A methionine on a β-strand lies in the middle of the site considered here, on ferrous iron transport protein A from Bacillota. The binder is a 125-residue nanobody. Every structure below is a computed model, and every verdict on binding is a prediction drawn from such a model rather than a measurement.

Target sequence: MSSDVFLNQLKPGEEAVLIKISDTISTARRLAELGFLPGTKITCVLSKKSGETSAFDLRGTMIALRKEDSSQIAIHLLEGDNCRHDH

Starting nanobody: DVQLVESGGGSVQAGGSLRLSCAASGKTSSIKVMGWFRQAPGKEREGVAAGWISIGRTYYADSVKGRFTVSLDNAENTVYLQMNSLKPEDTALYYCAASNNEFINFNDPNDYDYWGQGTQVTVSS

Modelled complex:
Amino acid sequence: MSSDVFLNQLKPGEEAVLIKISDTISTARRLAELGFLPGTKITCVLSKKSGETSAFDLRGTMIALRKEDSSQIAIHLLEGDNCRHDH
Amino acid sequence: DVQLVESGGGSVQAGGSLRLSCAASGKTSSIKVMGWFRQAPGKEREGVAAGWISIGRTYYADSVKGRFTVSLDNAENTVYLQMNSLKPEDTALYYCAASNNEFINFNDPNDYDYWGQGTQVTVSS
């Protein structure tokens, strides 16, 4: 059981930094080739109810992932909206 | 089938502005993304900007961010590229592109299904 937060838990509008992708899945290599690497920022754009399928924006690449895949991707949640400098 | 027609290209001095238009005709209801590419002599074609129609999201290449704005007019099936603070390195043939698939890399030409013939933009120093 991991204490990490996973990509399937990211809600629309939220941003996160990718920590790691499980290396036991074949999609890990394809995602790495698209730029899904540790330290990369990712934004959830849309989510089906309960997070079963979500769409993500990774620096202009729009990708849909099902919970089976997104639950294997560890992230660090960012506080994006409260980062404005004009408070 | 979809046809894309660009207009608005031309020559301007550095620091100037141009507005490109791309009108789509045909079976346009299937289009999910419209965007812009450019190709300078001796360089590879690169993505400039894209707009996701239903999602309402836009994305820009780092080299144009803050200077270029993409906007969509769904009633006219037209995408615009407002180009401000133009630099000589923006000189290129600009292409409009469209995709029936919203799950694409904005910068990958192979992800787009339809292409215009291009319009030349020349920025003199």

Numbering runs sequentially along each chain, not by an antibody scheme, and residues belong to the nanobody unless marked as the target's. At the start, the CDR2 and CDR3 loops both reach that methionine, target Met62.

## Variant 1: position 106

Q: Phe106 in CDR3 rests against target Gly60, and their backbones share a hydrogen bond. What does changing phenylalanine 106 to serine do?

A: It is predicted to improve binding and is carried forward. Serine keeps the backbone bond and adds another to the backbone of target Gly60, while Asn105 gains one to target Thr61. A small polar group probably suits this exposed backbone.

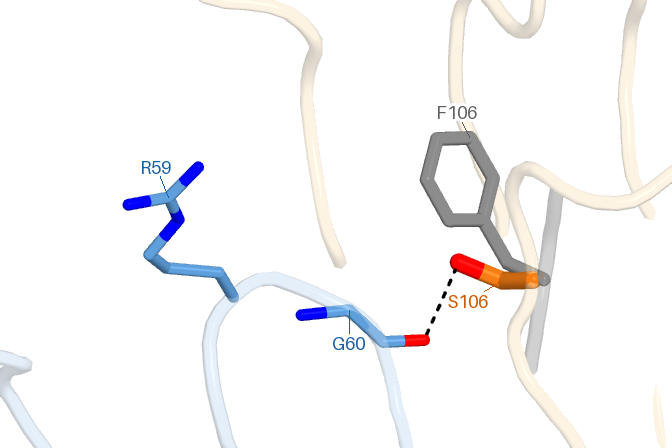
Phenylalanine 106 (gray) to serine (orange), beside target Arg59 and Gly60 (blue). Here and below, any dashes link polar atoms that lie close in one sampled model; some don't hold up in repeat predictions, and the text doesn't count them.

## Variant 2: position 57

Q: Arg57 in CDR2 touches target Val45 and forms a salt bridge with target Asp57. How does arginine 57 to serine fare?

A: By the model, the variant is far less likely to bind, and it has no reliable placement. Serine presumably lacks the reach and charge for the bridge.

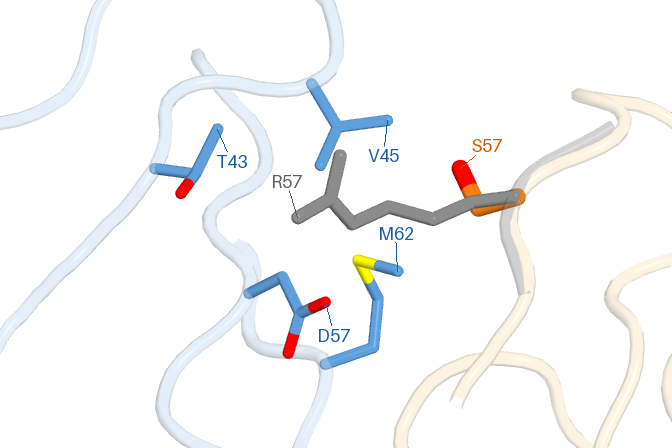
Arginine 57 to serine, overlaid on the earlier pose near target Val45 and Asp57.

## Variant 3: positions 102 and 104

Q: In CDR3, Glu102 grazes target Met62, and Ile104 pairs with it backbone to backbone. What follows from glutamate 102 to alanine plus isoleucine 104 to asparagine?

A: The pair is predicted to impair binding and is dropped. The model gives no dependable arrangement, and neither replacement can be singled out.

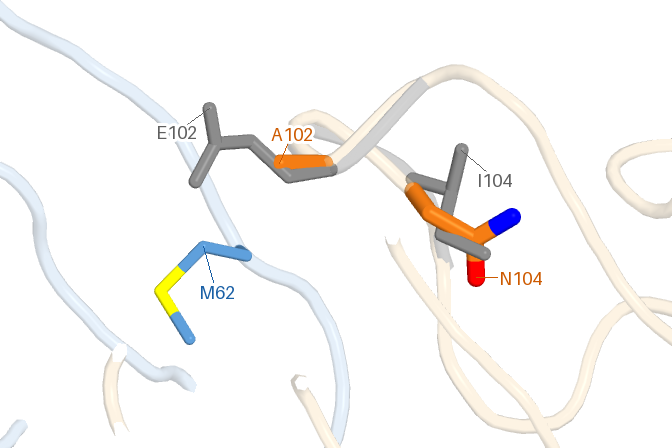
Glutamate 102 to alanine and isoleucine 104 to asparagine, overlaid on the earlier pose near target Met62.

## Variant 4: positions 104 and 105

Q: Beside Ile104's backbone bond to target Met62, Asn105 touches and hydrogen-bonds target Thr61. What about isoleucine 104 to glycine with asparagine 105 to tyrosine?

A: Together they are predicted to destabilize the complex greatly, leaving its geometry uncertain. Glycine may loosen the backbone, or tyrosine may crowd the interface.

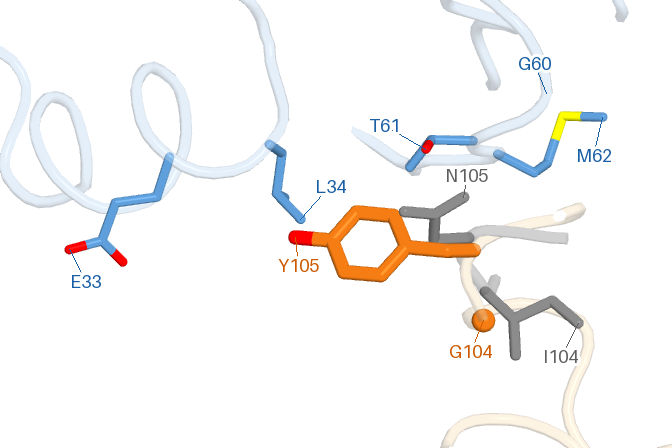
Isoleucine 104 to glycine and asparagine 105 to tyrosine, overlaid on the earlier pose near target Leu34, Thr61 and Met62.

## Variant 5: positions 103 and 106

Q: Phe103 lies along target Met62, Ile63 and Ala64, while Ser106 bonds to target Gly60. How do phenylalanine 103 to leucine and serine 106 to threonine compare with the best design so far?

A: Binding becomes much less likely, by the model, and no clear pose emerges. Either the lost aromatic surface or threonine's extra methyl group could be responsible.

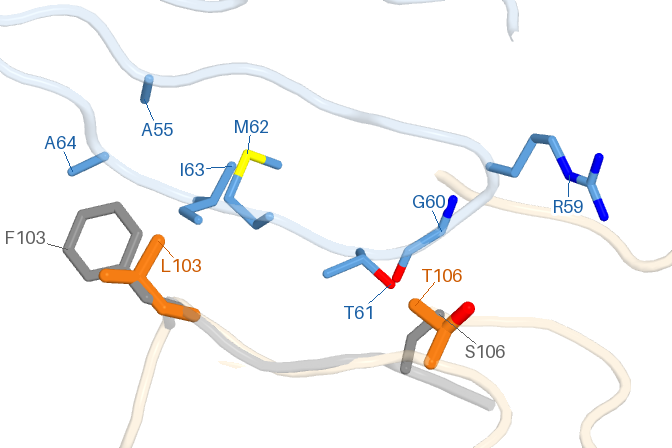
Phenylalanine 103 to leucine and serine 106 to threonine, overlaid on the earlier pose along target Arg59 through Ala64.

## Variant 6: position 52

Q: Trp52 in CDR2 leans on target Gly60 and Met62. What happens with tryptophan 52 to valine?

A: This replacement is predicted to stabilize the complex greatly, giving the new best design so far. Valine still touches target Met62, but the nanobody shifts. Tyr59 leaves target Arg59 and gains target Asp57, Thr61 and Met62, while Phe103 moves off the methionine. Removing the bulky ring plausibly lets the loops settle differently.

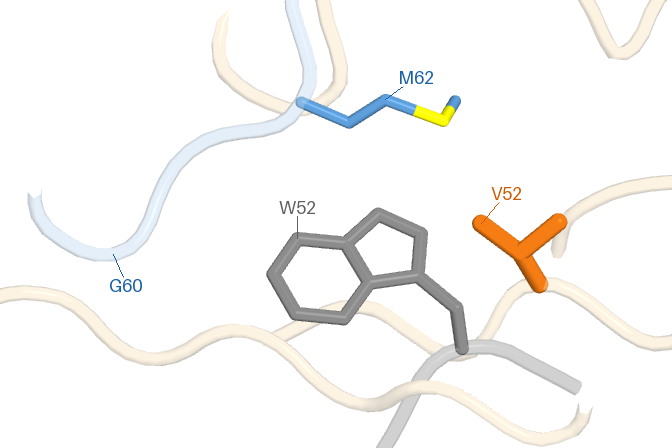
Tryptophan 52 to valine, with target Gly60 and Met62.

## Variant 7: position 105

Q: Asn105 now only brushes target Leu34 and the target strand from Thr61 to Ala64. What is the effect of asparagine 105 to glycine?

A: It is predicted to impair binding severely, with no trustworthy pose. Such light contacts do not explain the loss, though glycine may make CDR3 too flexible.

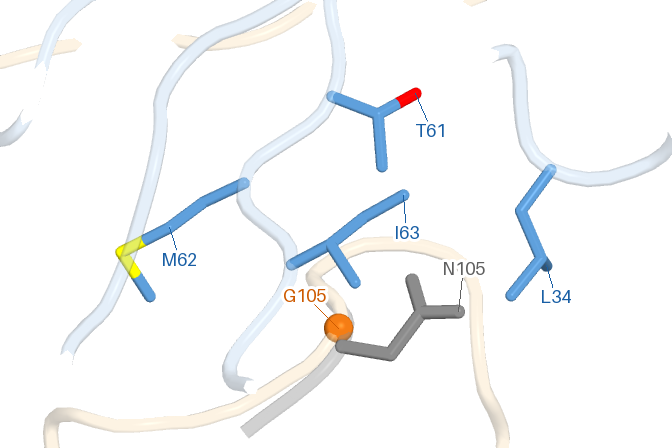
Asparagine 105 to glycine, overlaid on the earlier pose near target Leu34, Thr61, Met62 and Ile63.

## Variant 8: position 102

Q: Glu102 now sits against target Leu46. How does glutamate 102 to arginine turn out?

A: The model finds the variant far less likely to bind and cannot place it firmly. The reversed charge might be unwelcome near target Lys48, or the longer side chain might disturb the loop.

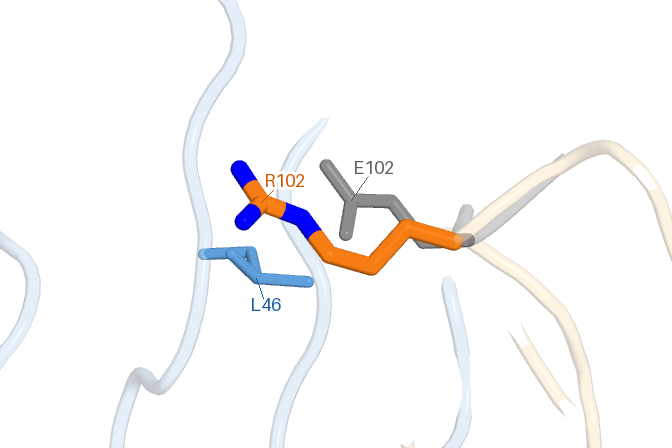
Glutamate 102 to arginine, overlaid on the earlier pose near target Leu46.

## Variant 9: position 59

Q: Tyr59 in CDR2 covers target Asp57, Gly60, Thr61 and Met62. What does tyrosine 59 to arginine bring?

A: Strong destabilization is predicted, and the pose is unresolved. Arginine could in principle pair with the aspartate, but probably cannot replace the ring's broad packing.

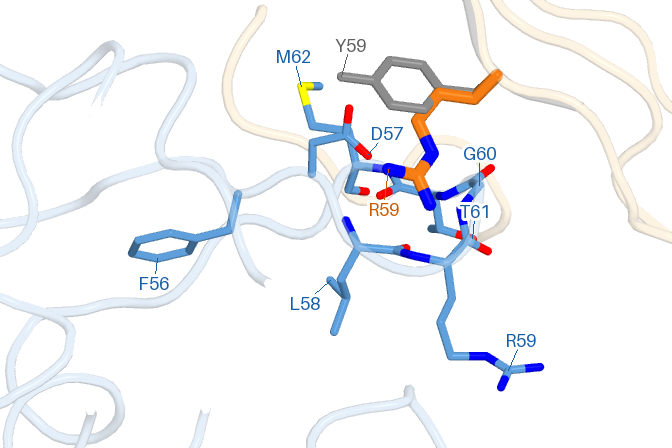
Tyrosine 59 to arginine, overlaid on the earlier pose near target Asp57, Gly60, Thr61 and Met62.

## Variant 10: positions 52 and 102

Q: Val52 touches target Met62, and Glu102 touches target Leu46. What comes of valine 52 to isoleucine with glutamate 102 to aspartate?

A: They are predicted to impair binding and are not kept. Both contacts persist, so the cause is unclear. One carbon more at 52, or one fewer at 102, may worsen the fit.

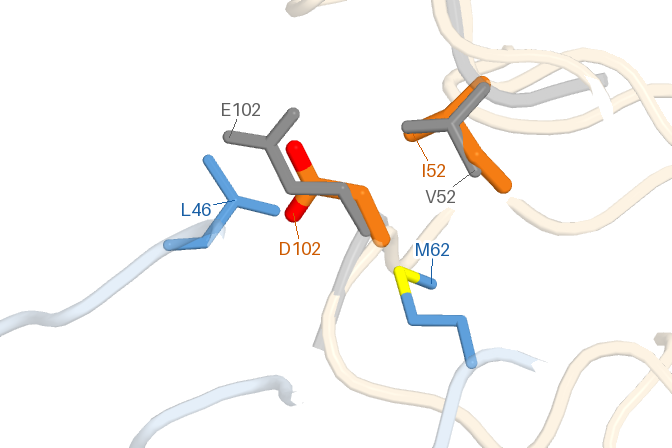
Valine 52 to isoleucine and glutamate 102 to aspartate, with target Leu46 and Met62.

## Variant 11: positions 53 and 107

Q: Ile53 in CDR2 has no lasting target contact, while Asn107 in CDR3 touches and hydrogen-bonds target Thr61. What about isoleucine 53 to arginine with asparagine 107 to arginine?

A: This variant is more likely to bind, by the model, and both replacements are carried forward. Arg53 still has no steady partner, and Arg107 touches target Thr61 without the hydrogen bond. Framework Tyr60 gains a backbone bond to target Gly60, and Ser106 settles against target Met62. These indirect gains may explain the result, but neither arginine can be credited alone.

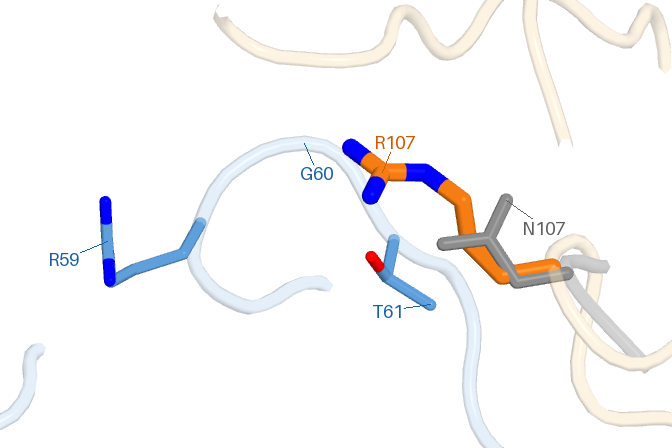
Asparagine 107 to arginine, with target Arg59, Gly60 and Thr61.

## Variant 12: position 57

Q: Arg57 still meets target Val45 and bridges to target Asp57. How does arginine 57 to histidine fare?

A: It is predicted to impair binding sharply. Histidine keeps the valine contact, and Phe103 gains target Ala55, but the salt bridge becomes a hydrogen bond. Together with the serine result, this suggests that a long, positive side chain matters here.

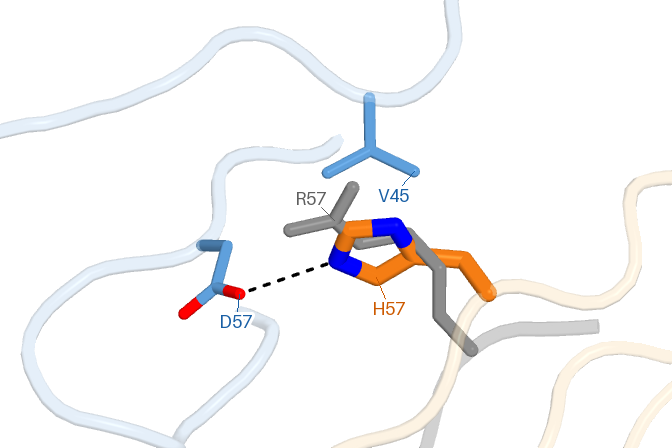
Arginine 57 to histidine, with target Val45 and Asp57.

## Variant 13: position 104

Q: The backbone of Ile104 now pairs with that of target Ala64. What follows from isoleucine 104 to tryptophan?

A: The model makes binding far less likely and offers no convincing pose. Even a residue that binds through its backbone may need a side chain that fits and favors an extended shape, as isoleucine does.

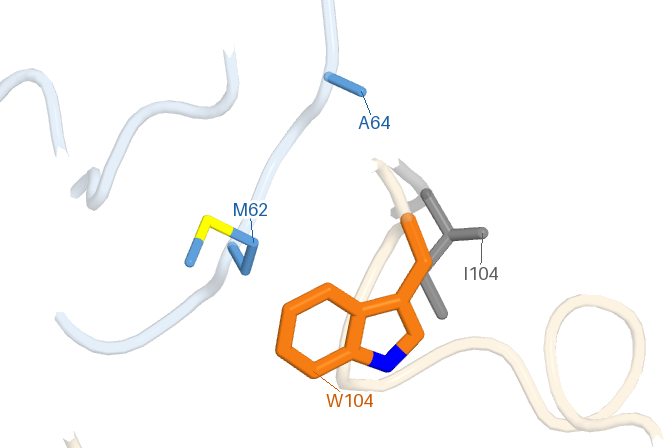
Isoleucine 104 to tryptophan, with target Met62 and Ala64.

## Variant 14: position 106

Q: Ser106 touches target Met62 and bonds to its backbone through both main chain and hydroxyl. What does serine 106 to leucine do?

A: Predicted binding is essentially unchanged, so serine stays. Leucine retains the packing and main-chain bond, Asn105 gains target Ile63, and Tyr59 and Tyr60 lose target Gly60. Gains and losses may cancel, and the hydroxyl appears dispensable.

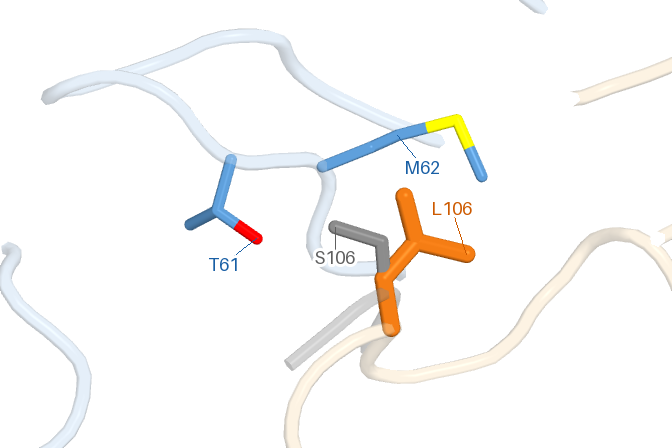
Serine 106 to leucine, with target Thr61 and Met62.

## Variant 15: position 102

Q: Glu102 rests on hydrophobic target Leu46. What happens with glutamate 102 to phenylalanine?

A: The complex is predicted to be much less stable, although the leucine contact survives and Phe103 gains target Ala55. The contacts do not account for this. Glutamate's combination of charge and length may matter.

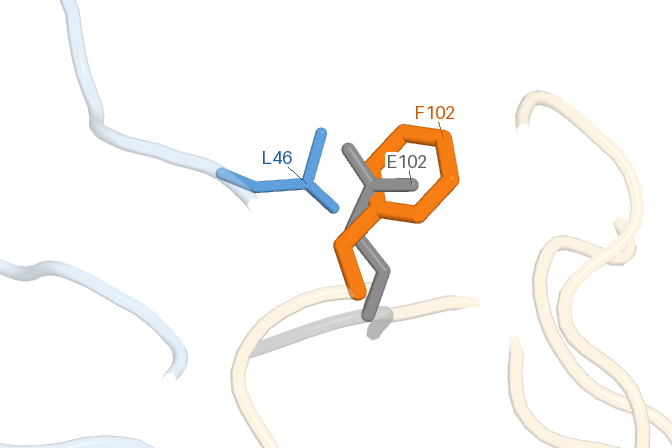
Glutamate 102 to phenylalanine, with target Leu46.

## Variant 16: position 101

Q: Asn101 in CDR3 makes no consistent target contact. What is the effect of asparagine 101 to aspartate?

A: By the model, binding is about as likely as before, and asparagine stays. Aspartate also finds no partner, which probably explains why its charge is tolerated.

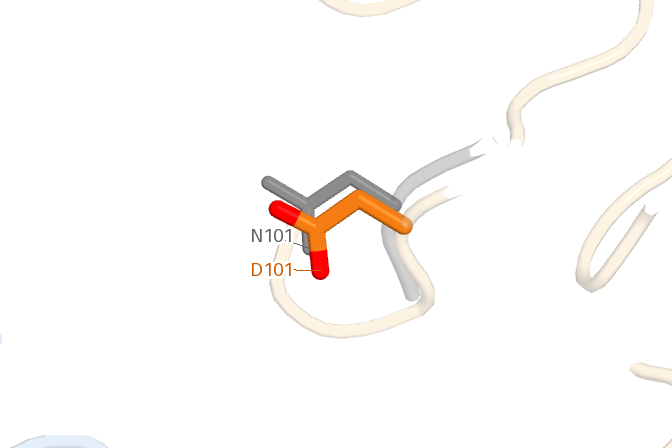
Asparagine 101 to aspartate, with no target residue near enough to show.

## Variant 17: position 103

Q: Phe103 nestles among target Leu46, Ser47, Lys48, Thr53 and Ser54. How does phenylalanine 103 to tyrosine compare?

A: Predicted stability holds level, and phenylalanine is retained. Tyrosine keeps those contacts and hydrogen-bonds the backbone of target Ser47 and Lys48. The new bonds may only repay the cost of stripping water from the hydroxyl.

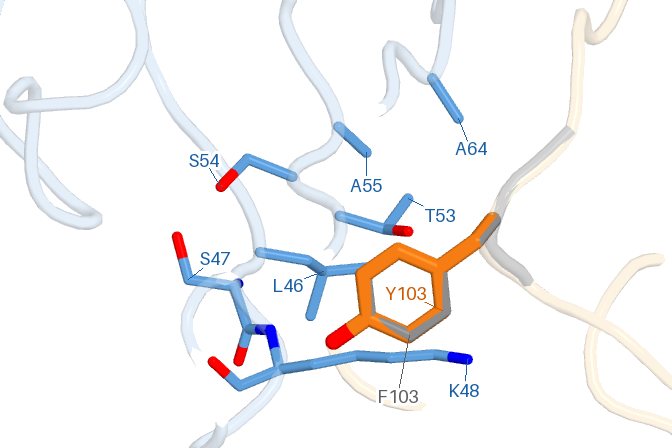
Phenylalanine 103 to tyrosine, with target Leu46, Ser47, Lys48, Thr53 and Ser54.

## Variant 18: position 106

Q: Ser106 remains bonded to the backbone of target Met62. What does serine 106 to arginine bring?

A: It is predicted to destabilize the complex greatly. The pose shifts, with Arg106 forming a salt bridge to target Asp57 and pairing with target Gly60. Glu102 and Phe103 reach target Met62, but Val52 loses it, and Tyr59 loses target Asp57 and Thr61. The new bridge apparently cannot make up for the disrupted CDR2 packing.

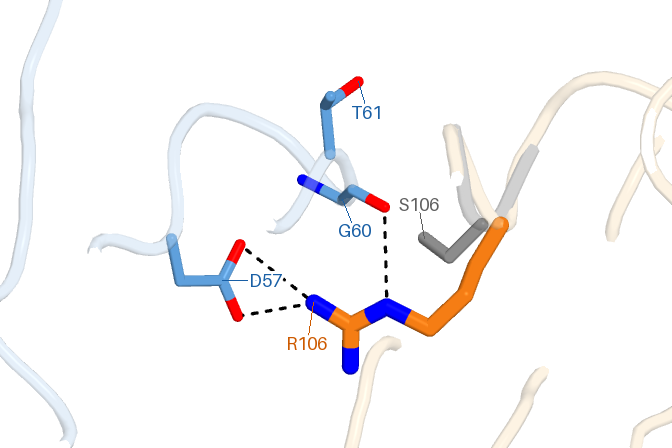
Serine 106 to arginine, with the earlier nanobody overlaid on the new pose near target Asp57, Gly60 and Thr61.

## Variant 19: positions 59 and 104

Q: Tyr59 hydrogen-bonds target Asp57 and covers target Gly60 through Met62, while Ile104 pairs with target Ala64. What comes of tyrosine 59 to isoleucine with isoleucine 104 to methionine?

A: Binding is far less likely, by the model, and the pair is dropped. Both residues land on a different patch, around target Asp23 and Thr24, and Tyr60 loses its bond to target Gly60. Either replacement could have undermined the original fit.

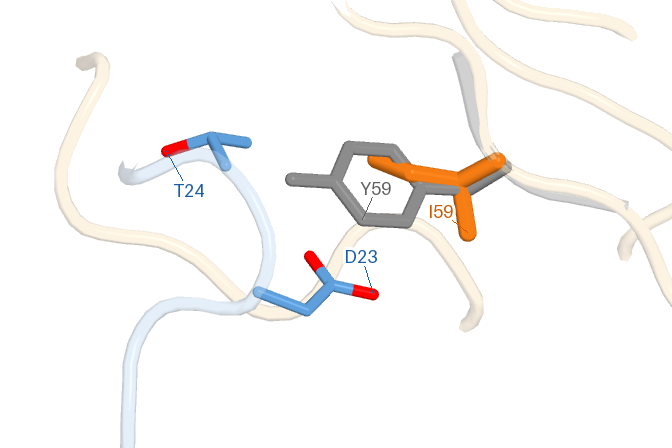
Tyrosine 59 to isoleucine, with the earlier nanobody overlaid on the new pose near target Asp23 and Thr24.

## What the predictions favor

The best design overall is variant 11, predicted to bind far better than the start. It carries tryptophan 52 to valine, isoleucine 53 to arginine, phenylalanine 106 to serine and asparagine 107 to arginine.

Final nanobody: DVQLVESGGGSVQAGGSLRLSCAASGKTSSIKVMGWFRQAPGKEREGVAAGVRSIGRTYYADSVKGRFTVSLDNAENTVYLQMNSLKPEDTALYYCAASNNEFINSRDPNDYDYWGQGTQVTVSS

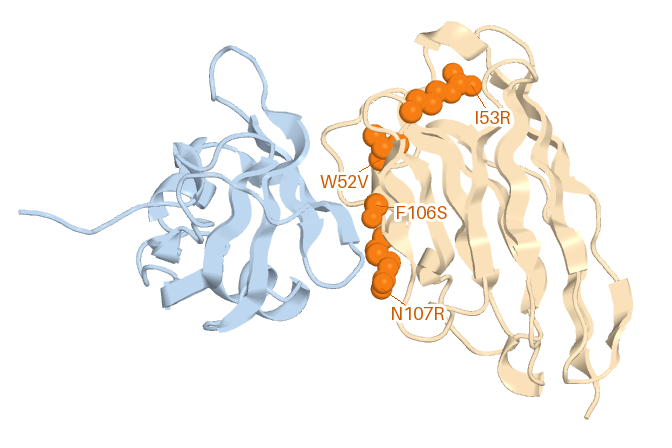
The final complex, with the target pale blue, the nanobody pale orange and the side chains that differ from the start as orange spheres.

The predictions favor a binder that pairs its backbone with the target's, here through Tyr60, Ser106 and Ile104 against target Gly60, Met62 and Ala64, respectively. Around the target's methionine, they favor compact valine at 52 and tyrosine's ring at 59. Target Asp57 is best met by arginine at 57. Ile55 also covers target Val45 and Leu46, and framework Asp62 forms a salt bridge with target Arg59, though neither position is varied.

In CDR3, the preferred side chains are glutamate at 102, phenylalanine or tyrosine at 103, isoleucine at 104, asparagine at 105, and serine or leucine at 106. The arginines at 53 and 107 are supported only as a pair. The predictions argue against bulk at 52 or 104, glycine at 105, arginine at 59, 102 or 106, phenylalanine at 102, and giving up the salt bridge at 57.